# Fitting a nanobody to the strands and loops of a glycosyltransferase

The site posed a problem of mixed chemistry. Hydrophobic side chains lay beside charged residues and exposed backbone, so a binder had to cover greasy surface while replacing the hydrogen bonds that polar groups would otherwise make with water. The target was a TIGR04282 family arsenosugar biosynthesis glycosyltransferase from a Cyclobacteriaceae bacterium, and the binder was a 121-residue nanobody. All structures and binding changes described here were computed predictions, not observations.

Target sequence: MRNTLIVFARKPQRGKVKTRLANTIGIEKAFSTYKQLLNNTLEIAKKAQAQLKVYWSESTNYTDGVIQKGNDLGERMYNAFVSELNGESKVCLLGSDVPYITVEIIDKSFEHLGTNDIVFGPSKDGGYYLVALKTNPPSELFLNKKWSHDKVLEEALEVCKRNNLKVHLMQTLLDIDTKEDYEEWTRS

Starting nanobody: QVQLVETGGGSVQAGDSLTLSCAASERLENIFDLGWYRQVPGKEREPVAALLLRYDHTNYADSVEGRFTISRDNAKNTMYLRMSSLKPEDTAVYYCAALALVGPTLLGIYWGQGTQVTVSS

Backbone model:
Amino acid sequence: MRNTLIVFARKPQRGKVKTRLANTIGIEKAFSTYKQLLNNTLEIAKKAQAQLKVYWSESTNYTDGVIQKGNDLGERMYNAFVSELNGESKVCLLGSDVPYITVEIIDKSFEHLGTNDIVFGPSKDGGYYLVALKTNPPSELFLNKKWSHDKVLEEALEVCKRNNLKVHLMQTLLDIDTKEDYEEWTRS
Amino acid sequence: QVQLVETGGGSVQAGDSLTLSCAASERLENIFDLGWYRQVPGKEREPVAALLLRYDHTNYADSVEGRFTISRDNAKNTMYLRMSSLKPEDTAVYYCAALALVGPTLLGIYWGQGTQVTVSS
């Protein structure tokens, strides 16, 4: 099987990225933080044993990458998986601002698809920073879901249980949501 | 420094059962994930079982699934690995691990010192 790594990204735009963080550290630092997170994620993603494809939330000046299609995050993820899964591939989808991501976590997620149907990387906030599949997911996993809450992964796991999918969970990683999170990350 | 301590290792025959225990030298705050790993001399340490506490979700290595069970006793701050139907290839040094906050907003892994499990045919 071939490994495809999708990175979902927003264009770096002042006032449009990390807006919650911007309320505490200002628009310029929040923008710079997003760019740092995106660049870190892309540098790590380039080193993984997979073909990297960047999916942008909107049209860009860049000549490479794919535009996300769908009316909400779930539709966009679902459509990306269906587009990249072709019966001969493993597909891992990664967020663009995963401060503590490693090449090992990405490569291990593909390995775990050898004996599992789906892999998630849990975020501390109750979402996931990573989801990987080797076959088309049940639509209920992504479609008609709410995304901005602390039970996103819990609900996804319930869907997996109902569909008899074997799940592997990667290690939990921190998010950067507060001034304290940002300060800790920049010290490292 | 918090230390994890494994107990319950030893020598057994193939087909036997054994339960490993893991206790912290002091209470760990904000534990996210618990795990057991094992290492055969000359090989890399490999994951055996993990418990992600928020989701009450367990992962098992394929080689032990159906035979081993990870669990926790919250009152005793103790983690267990119950091993049944033991095979000679389960012979290894077993380590417990805990993923927890080591600073205000930093995750780190606490490791045990290891306990030997030997399974004779």
């Amino acid at each position: 099987m071939r490994n495809t790594l999708i990175v979902f990204a927003r264009k770096p735009q002042r006032g449009k990225v990390k807006t919650r963080l911007a309320n505490t550290i200002g628009i310029e630092k929040a923008f710079s933080t997003y760019k740092q997170l995106l660049n870190n994620t892309l540098e790590i993603a380039k080193k993984a044993q997979a073909q990297l494809k960047v999916y942008w939330s909107e049209s860009t000046n860049y000549t490479d990458g794919v535009i996300q299609k769908g009316n909400d995050l779930g539709e966009r993820m679902y459509n990306a998986f269906v587009s990249e899964l072709n019966g001969e591939s493993k597909v891992c989808l990664l967020g663009s601002d995963v401060p503590y991501i490693t090449v090992e976590i990405i490569d291990k997620s593909f390995e775990h698809l050898g004996t599992n149907d789906i892999v998630f990387g849990p975020s501390k906030d109750g979402g996931y920073y990573l989801v990987a599949l080797k076959t088309n997911p049940p639509s209920e996993l992504f479609l008609n879901k709410k995304w901005s809450h602390d039970k996103v992964l819990e609900e996804a796991l319930e869907v997996c249980k109902r569909n008899n999918l074997k799940v592997h969970l990667m290690q939990t990683l921190l998010d950067i949501d507060t001034k304290e999170d940002y300060e800790e990350w920049t010290r490292s | 420094q918090v230390q994890l301590v494994e107990t319950g290792g030893g020598s057994v025959q193939a087909g036997d059962s054994l339960t490993l225990s893991c206790a912290a030298s002091e209470r760990l705050e904000n534990i996210f994930d618990l795990g057991w790993y094992r290492q055969v001399p000359g090989k890399e340490r490999e994951p055996v079982a993990a418990l992600l506490l928020r989701y009450d979700h367990t992962n098992y290595a394929d080689s032990v699934e159906g035979r081993f069970t990870i669990s926790r006793d919250n009152a005793k701050n103790t983690m267990y690995l119950r091993m049944s139907s033991l095979k000679p290839e389960d012979t290894a040094v077993y380590y417990c691990a805990a993923l927890a906050l080591v600073g205000p907003t930093l995750l780190g892994i606490y490791w045990g010192q290891g306990t030997q499990v030997t399974v004779s045919s």

Numbering ran sequentially along each chain, not by an antibody scheme. Each mutant was made from and compared with the current lead, the best design so far, initially the starting nanobody.

## R54Q

Binder Arg54, in the CDR2 loop, hydrogen-bonded to the backbone of target Lys124 and Asp150. With glutamine there, the predicted interaction suffered greatly. The mutant could not be placed reliably on the target, perhaps because glutamine was too short to bridge those residues.

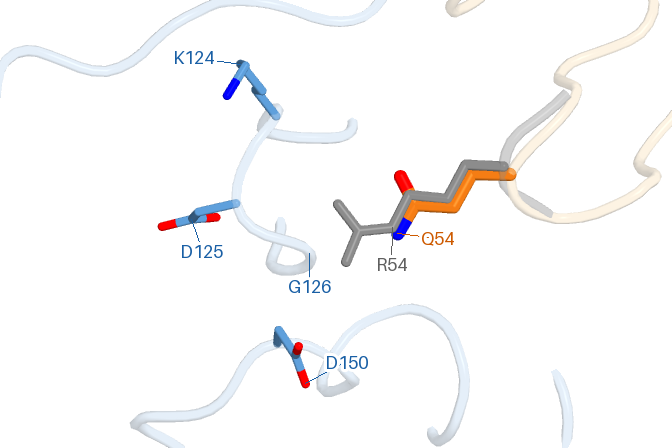
R54Q near target Lys124, Asp125, Gly126 and Asp150, with the old side chain gray, the new one orange and target residues blue. Only one of the repeated predictions is pictured each time, with dashes for its possible hydrogen bonds; the text goes by what most predictions agree on, which may be fewer bonds.

## N59H

Binder Asn59, in CDR2, rested against target His168 and hydrogen-bonded to the Leu169 backbone. With histidine in place, the binder was predicted to fall far behind the current lead. Its position became uncertain; the ring probably could not reproduce the amide's bonding geometry.

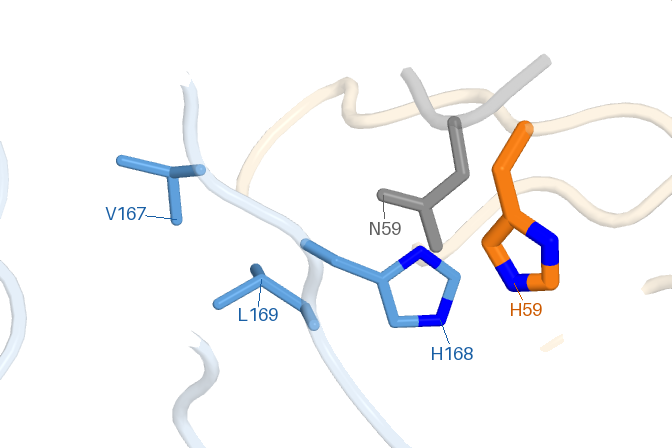
N59H beside target Val167, His168 and Leu169.

## H57I+L107Y

Binder His57 (CDR2) touched target Val167 and Leu169 and hydrogen-bonded to the Val167 backbone, while binder Leu107 (CDR3) met target Leu174. Isoleucine and tyrosine together appeared to impair modelled binding severely, leaving no dependable structure. Isoleucine could not supply that hydrogen bond, but either substitution might have been responsible.

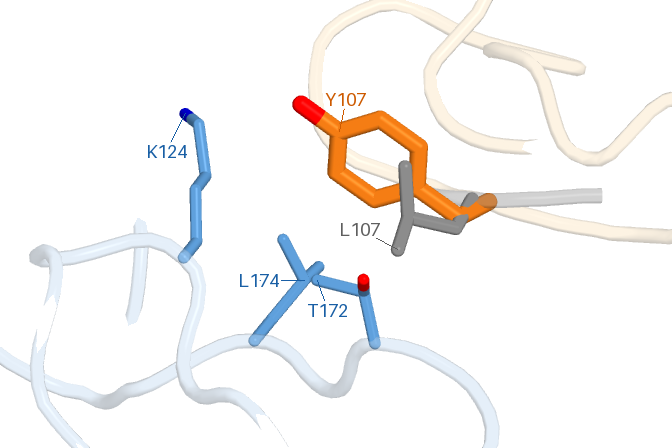
L107Y laid onto the earlier design's pose, near target Lys124, Thr172 and Leu174.

## D33K

Binder Asp33, in CDR1, hydrogen-bonded to both the backbone and side chain of target Thr172. What lysine did to predicted binding was reduce it sharply. No clear arrangement emerged, plausibly because a long, positive donor had replaced a short acceptor.

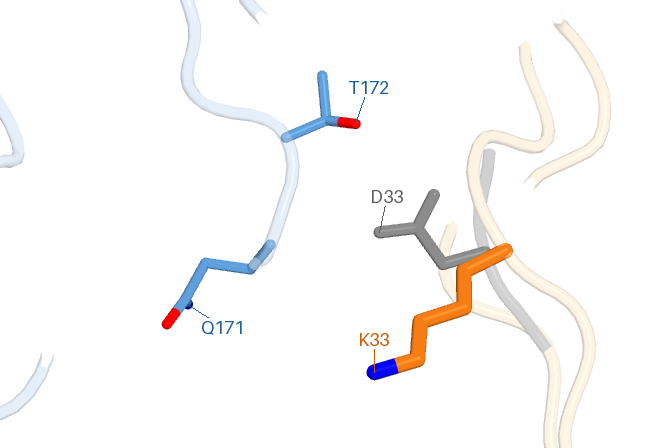
D33K beside target Gln171 and Thr172.

## L52T

Binder Leu52, in CDR2, lay against Leu169 on a target strand. Threonine pushed computed binding steeply downward. Its contacts could not be assigned, but a smaller, more polar side chain probably covered Leu169 poorly.

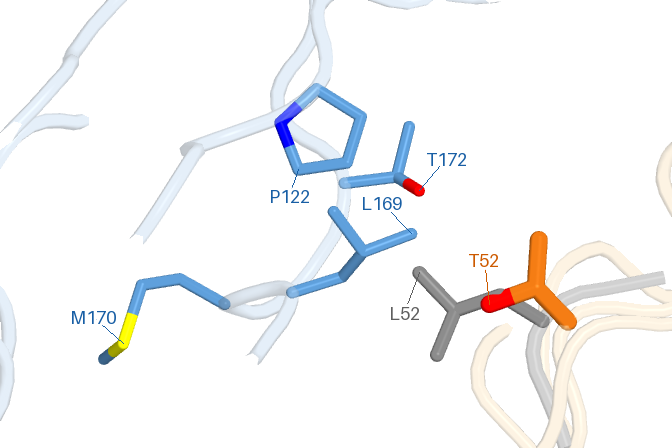
L52T overlaid on the earlier design's pose, with target Pro122, Leu169, Met170 and Thr172.

## D33P

Proline replaced binder Asp33, the hydrogen-bond partner of target Thr172. The modelled interaction suffered badly, and no trustworthy complex resulted. Proline offered no side-chain acceptor and may also have distorted CDR1.

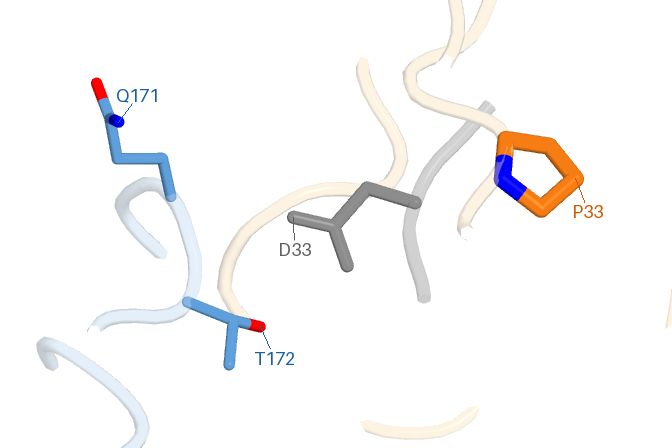
D33P laid onto the earlier design's pose, beside target Gln171 and Thr172.

## D33V+L107I

Valine replaced binder Asp33, opposite target Thr172, and isoleucine replaced binder Leu107, against target Leu174. With both in place, the binder was predicted to underperform the current lead by a wide margin. Its placement was unresolved. Losing aspartate seemed the likelier cause, although L107I was never tested alone.

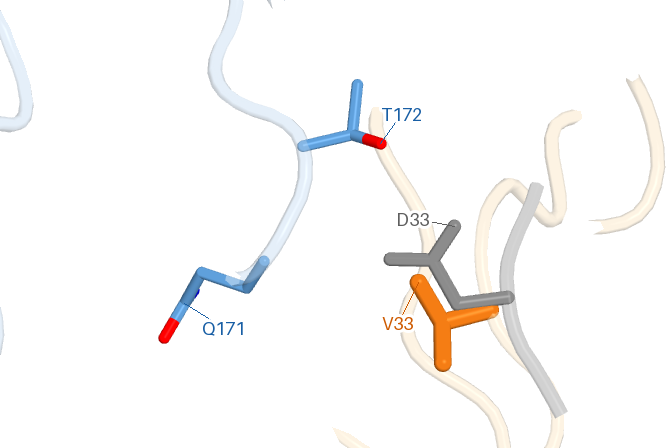
D33V overlaid on the earlier design's pose, near target Gln171 and Thr172.

## D33R

Binder Asp33, bonded to target Thr172, became arginine. This appeared to impair predicted binding heavily, with no convincing fit. Arginine, like lysine, presumably could not stand in for a hydrogen-bond acceptor.

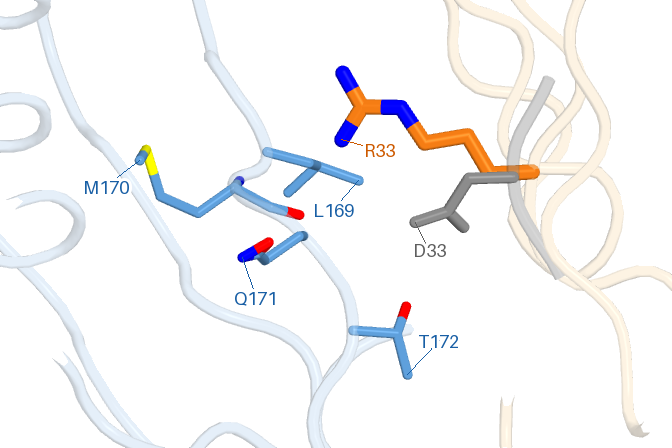
D33R with target Leu169, Met170, Gln171 and Thr172.

## D33E+L106F

Binder Asp33, at target Thr172, became glutamate, and binder Leu106 (CDR3), against target Glu184, became phenylalanine. The pair's effect on computed binding was to reduce it greatly, leaving the contacts uncertain. Glutamate kept the charge but may have overreached; phenylalanine's share could not be separated.

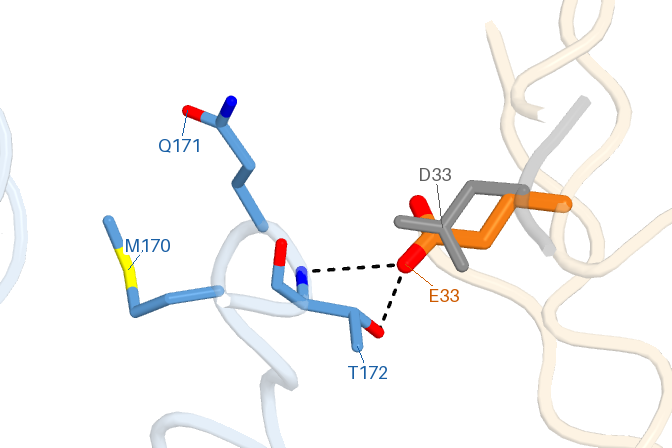
D33E beside target Met170, Gln171 and Thr172.

## R54I

Isoleucine replaced binder Arg54, which reached the backbone of target Lys124 and Asp150. The substitution pushed expected binding far downward, and no reliable orientation was found. As with glutamine, arginine's reach and donor groups were probably missed. The starting nanobody remained the current lead.

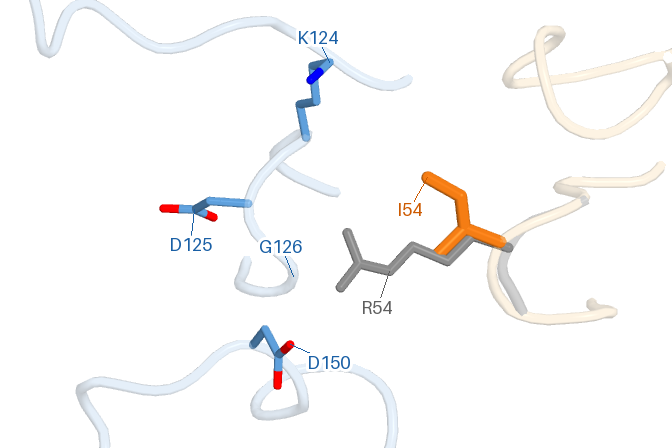
R54I near target Lys124, Asp125, Gly126 and Asp150.

## L52F

Binder Leu52, against target Leu169, became phenylalanine. The predicted interaction benefited greatly, and this mutant became the current lead. Phe52 contacted both Leu169 and Met170 of the target, although binder Tyr55 lost its own contact with Leu169. The broader ring likely covered this hydrophobic patch more fully.

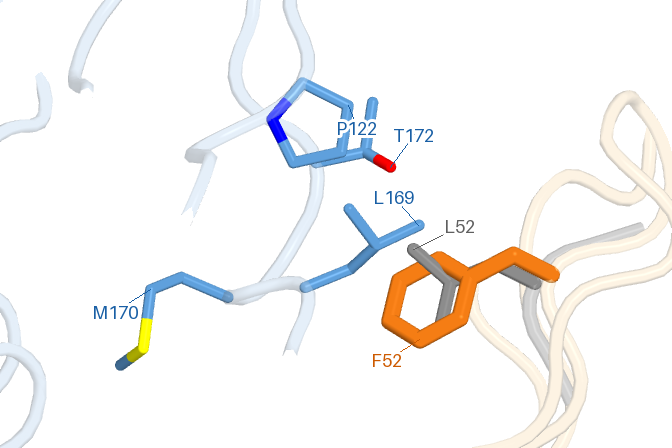
L52F among target Pro122, Leu169, Met170 and Thr172.

## N59R

Binder Asn59 still touched target His168 and bonded to the Leu169 backbone. With arginine in place, the binder was predicted to trail the current lead badly. No credible complex formed in the calculation, suggesting that so long a side chain fitted poorly against the strand.

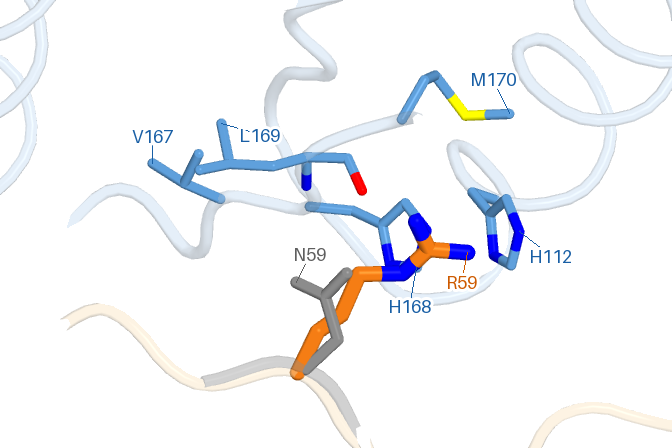
N59R laid onto the earlier design's pose, near target His112, His168 and Leu169.

## F52Y

Tyrosine added a hydroxyl to binder Phe52, which covered target Leu169 and Met170. This appeared to impair modelled binding, so phenylalanine stayed. Tyr52 kept those contacts and even hydrogen-bonded to both residues' backbone. The new bonds may not have repaid the cost of stripping water from the hydroxyl.

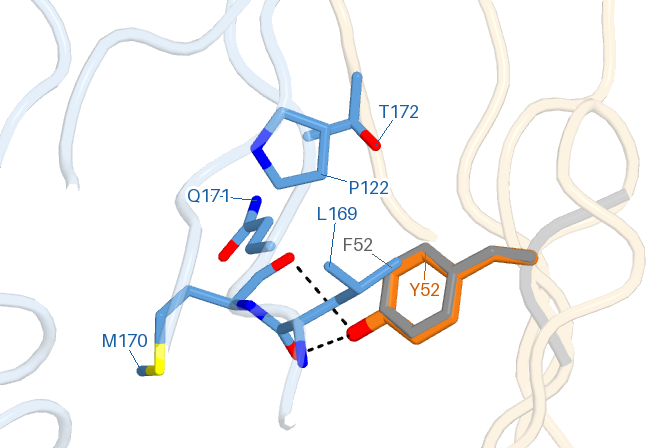
F52Y with target Pro122, Leu169, Met170, Gln171 and Thr172.

## T105I+L106K

In the current lead's CDR3, Thr105 touched Glu180 and Asp181 on a target helix, and Leu106 touched target Glu184. What isoleucine and lysine together did to predicted binding was improve it, and both were carried forward. Ile105 lay against Glu180 and Glu184, while Lys106 only grazed target Leu174 and Glu184. Isoleucine may have covered the glutamates' carbon stems, and lysine may have complemented the helix's negative charge, but neither effect was isolated.

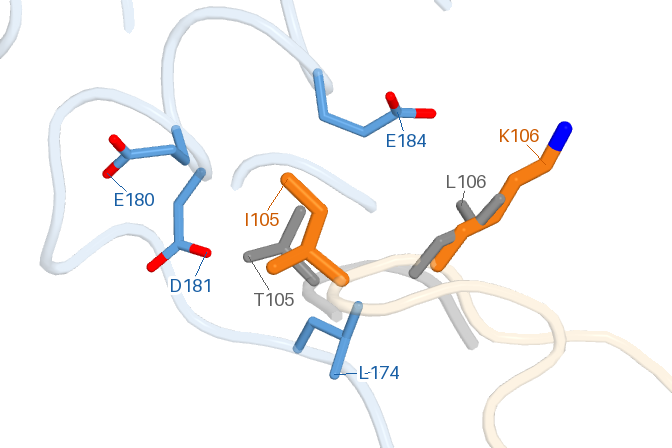
T105I+L106K near target Leu174, Glu180, Asp181 and Glu184.

## N59L+I105V

Leucine replaced binder Asn59, partner of target His168 and the Leu169 backbone, and valine replaced binder Ile105, against target Glu180 and Glu184. The pair pushed computed binding downward and was dropped. Leu59 touched His168 and Leu169 without the backbone bond, Val105 added target Asp181 to its neighbors, and binder Asp62 lost its hydrogen bond to target Thr115. The missing bonds offered a plausible explanation, though valine might also have contributed.

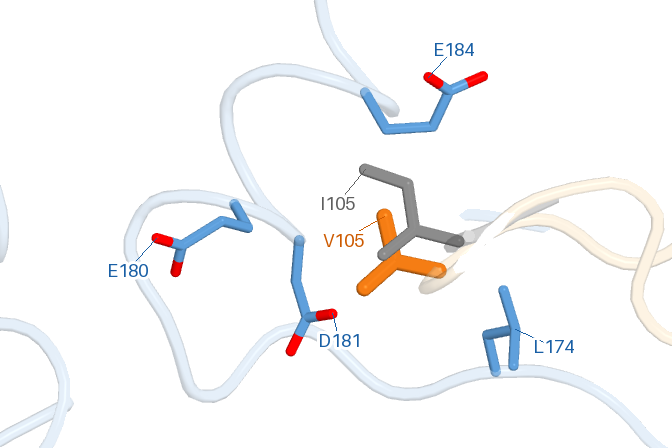
I105V beside target Leu174, Glu180, Asp181 and Glu184.

## L53P

Binder Leu53, a CDR2 residue with no persistent target contact, became proline. The predicted interaction benefited, making this mutant the current lead. Pro53 made no lasting contact either, so contacts did not explain the gain. Proline might have stiffened the loop between binder Phe52 and Arg54.

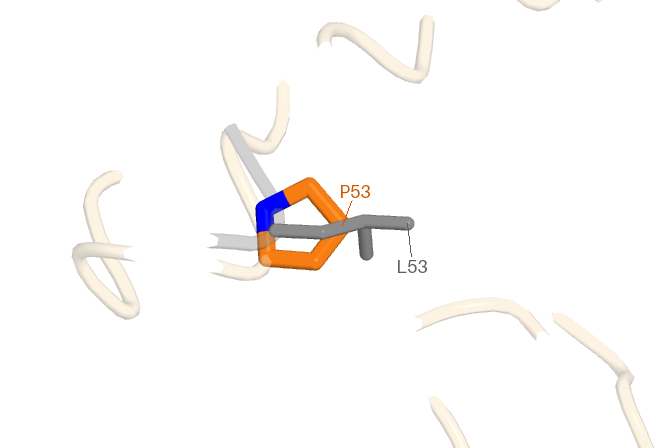
L53P, with no target residue near enough to be drawn.

## F52A

Binder Phe52, by then resting on target Leu169 alone, became alanine. With it in place, the binder was predicted to fall far short of the current lead. Ala52 scarcely reached Leu169, consistent with a need for nonpolar bulk there.

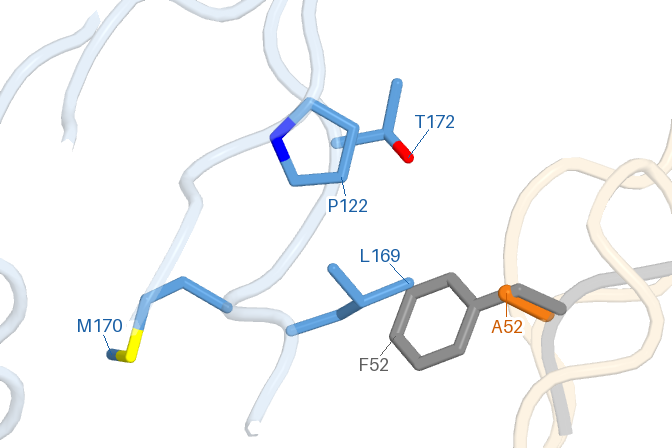
F52A among target Pro122, Leu169, Met170 and Thr172.

## The final design and the target's preferences

The best design carried L52F+L53P+T105I+L106K. It had a confidently modelled interface and was predicted to bind far better than the starting nanobody.

Final sequence: QVQLVETGGGSVQAGDSLTLSCAASERLENIFDLGWYRQVPGKEREPVAALFPRYDHTNYADSVEGRFTISRDNAKNTMYLRMSSLKPEDTAVYYCAALALVGPIKLGIYWGQGTQVTVSS

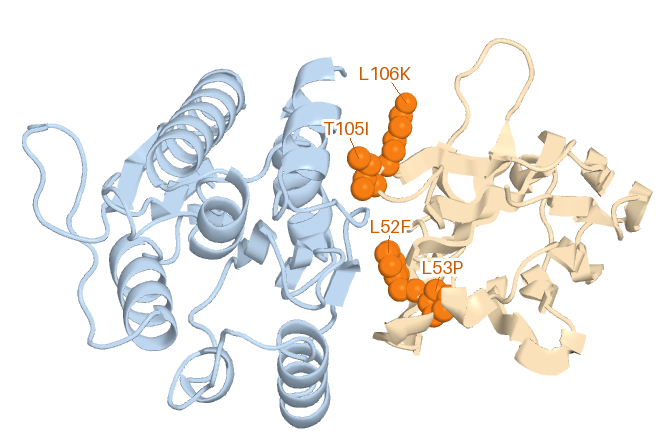
The final complex, with the target pale blue, the binder pale orange and side chains that differ from the start as orange spheres.

The predictions favored keeping the binder's hydrogen bonds to target backbone: Asp33 to Thr172, Arg54 to Lys124 and Asp150, and Asn59 to Leu169. These positions seemed to need a short acceptor, a long donor and a compact amide, respectively, and every mutant that altered them fared worse. Binder His57, bonded to target Val167, probably belonged with them, although it was changed only in a pair.

Binder Tyr55 on target Leu153, Glu154 and Leu157, and binder Leu107 on target Leu173 and Leu174, extended the interface. So did framework Asp62 at target Thr115 and the salt bridge from framework Glu65 to target Lys166. None was tested alone.

Beyond that, the predictions favored phenylalanine at binder position 52 over target Leu169, proline at 53, and isoleucine with lysine at 105 and 106 facing the acidic helix. They argued against small or hydroxyl-bearing side chains at 52, and against trading a backbone hydrogen bond for extra bulk or hydrophobicity.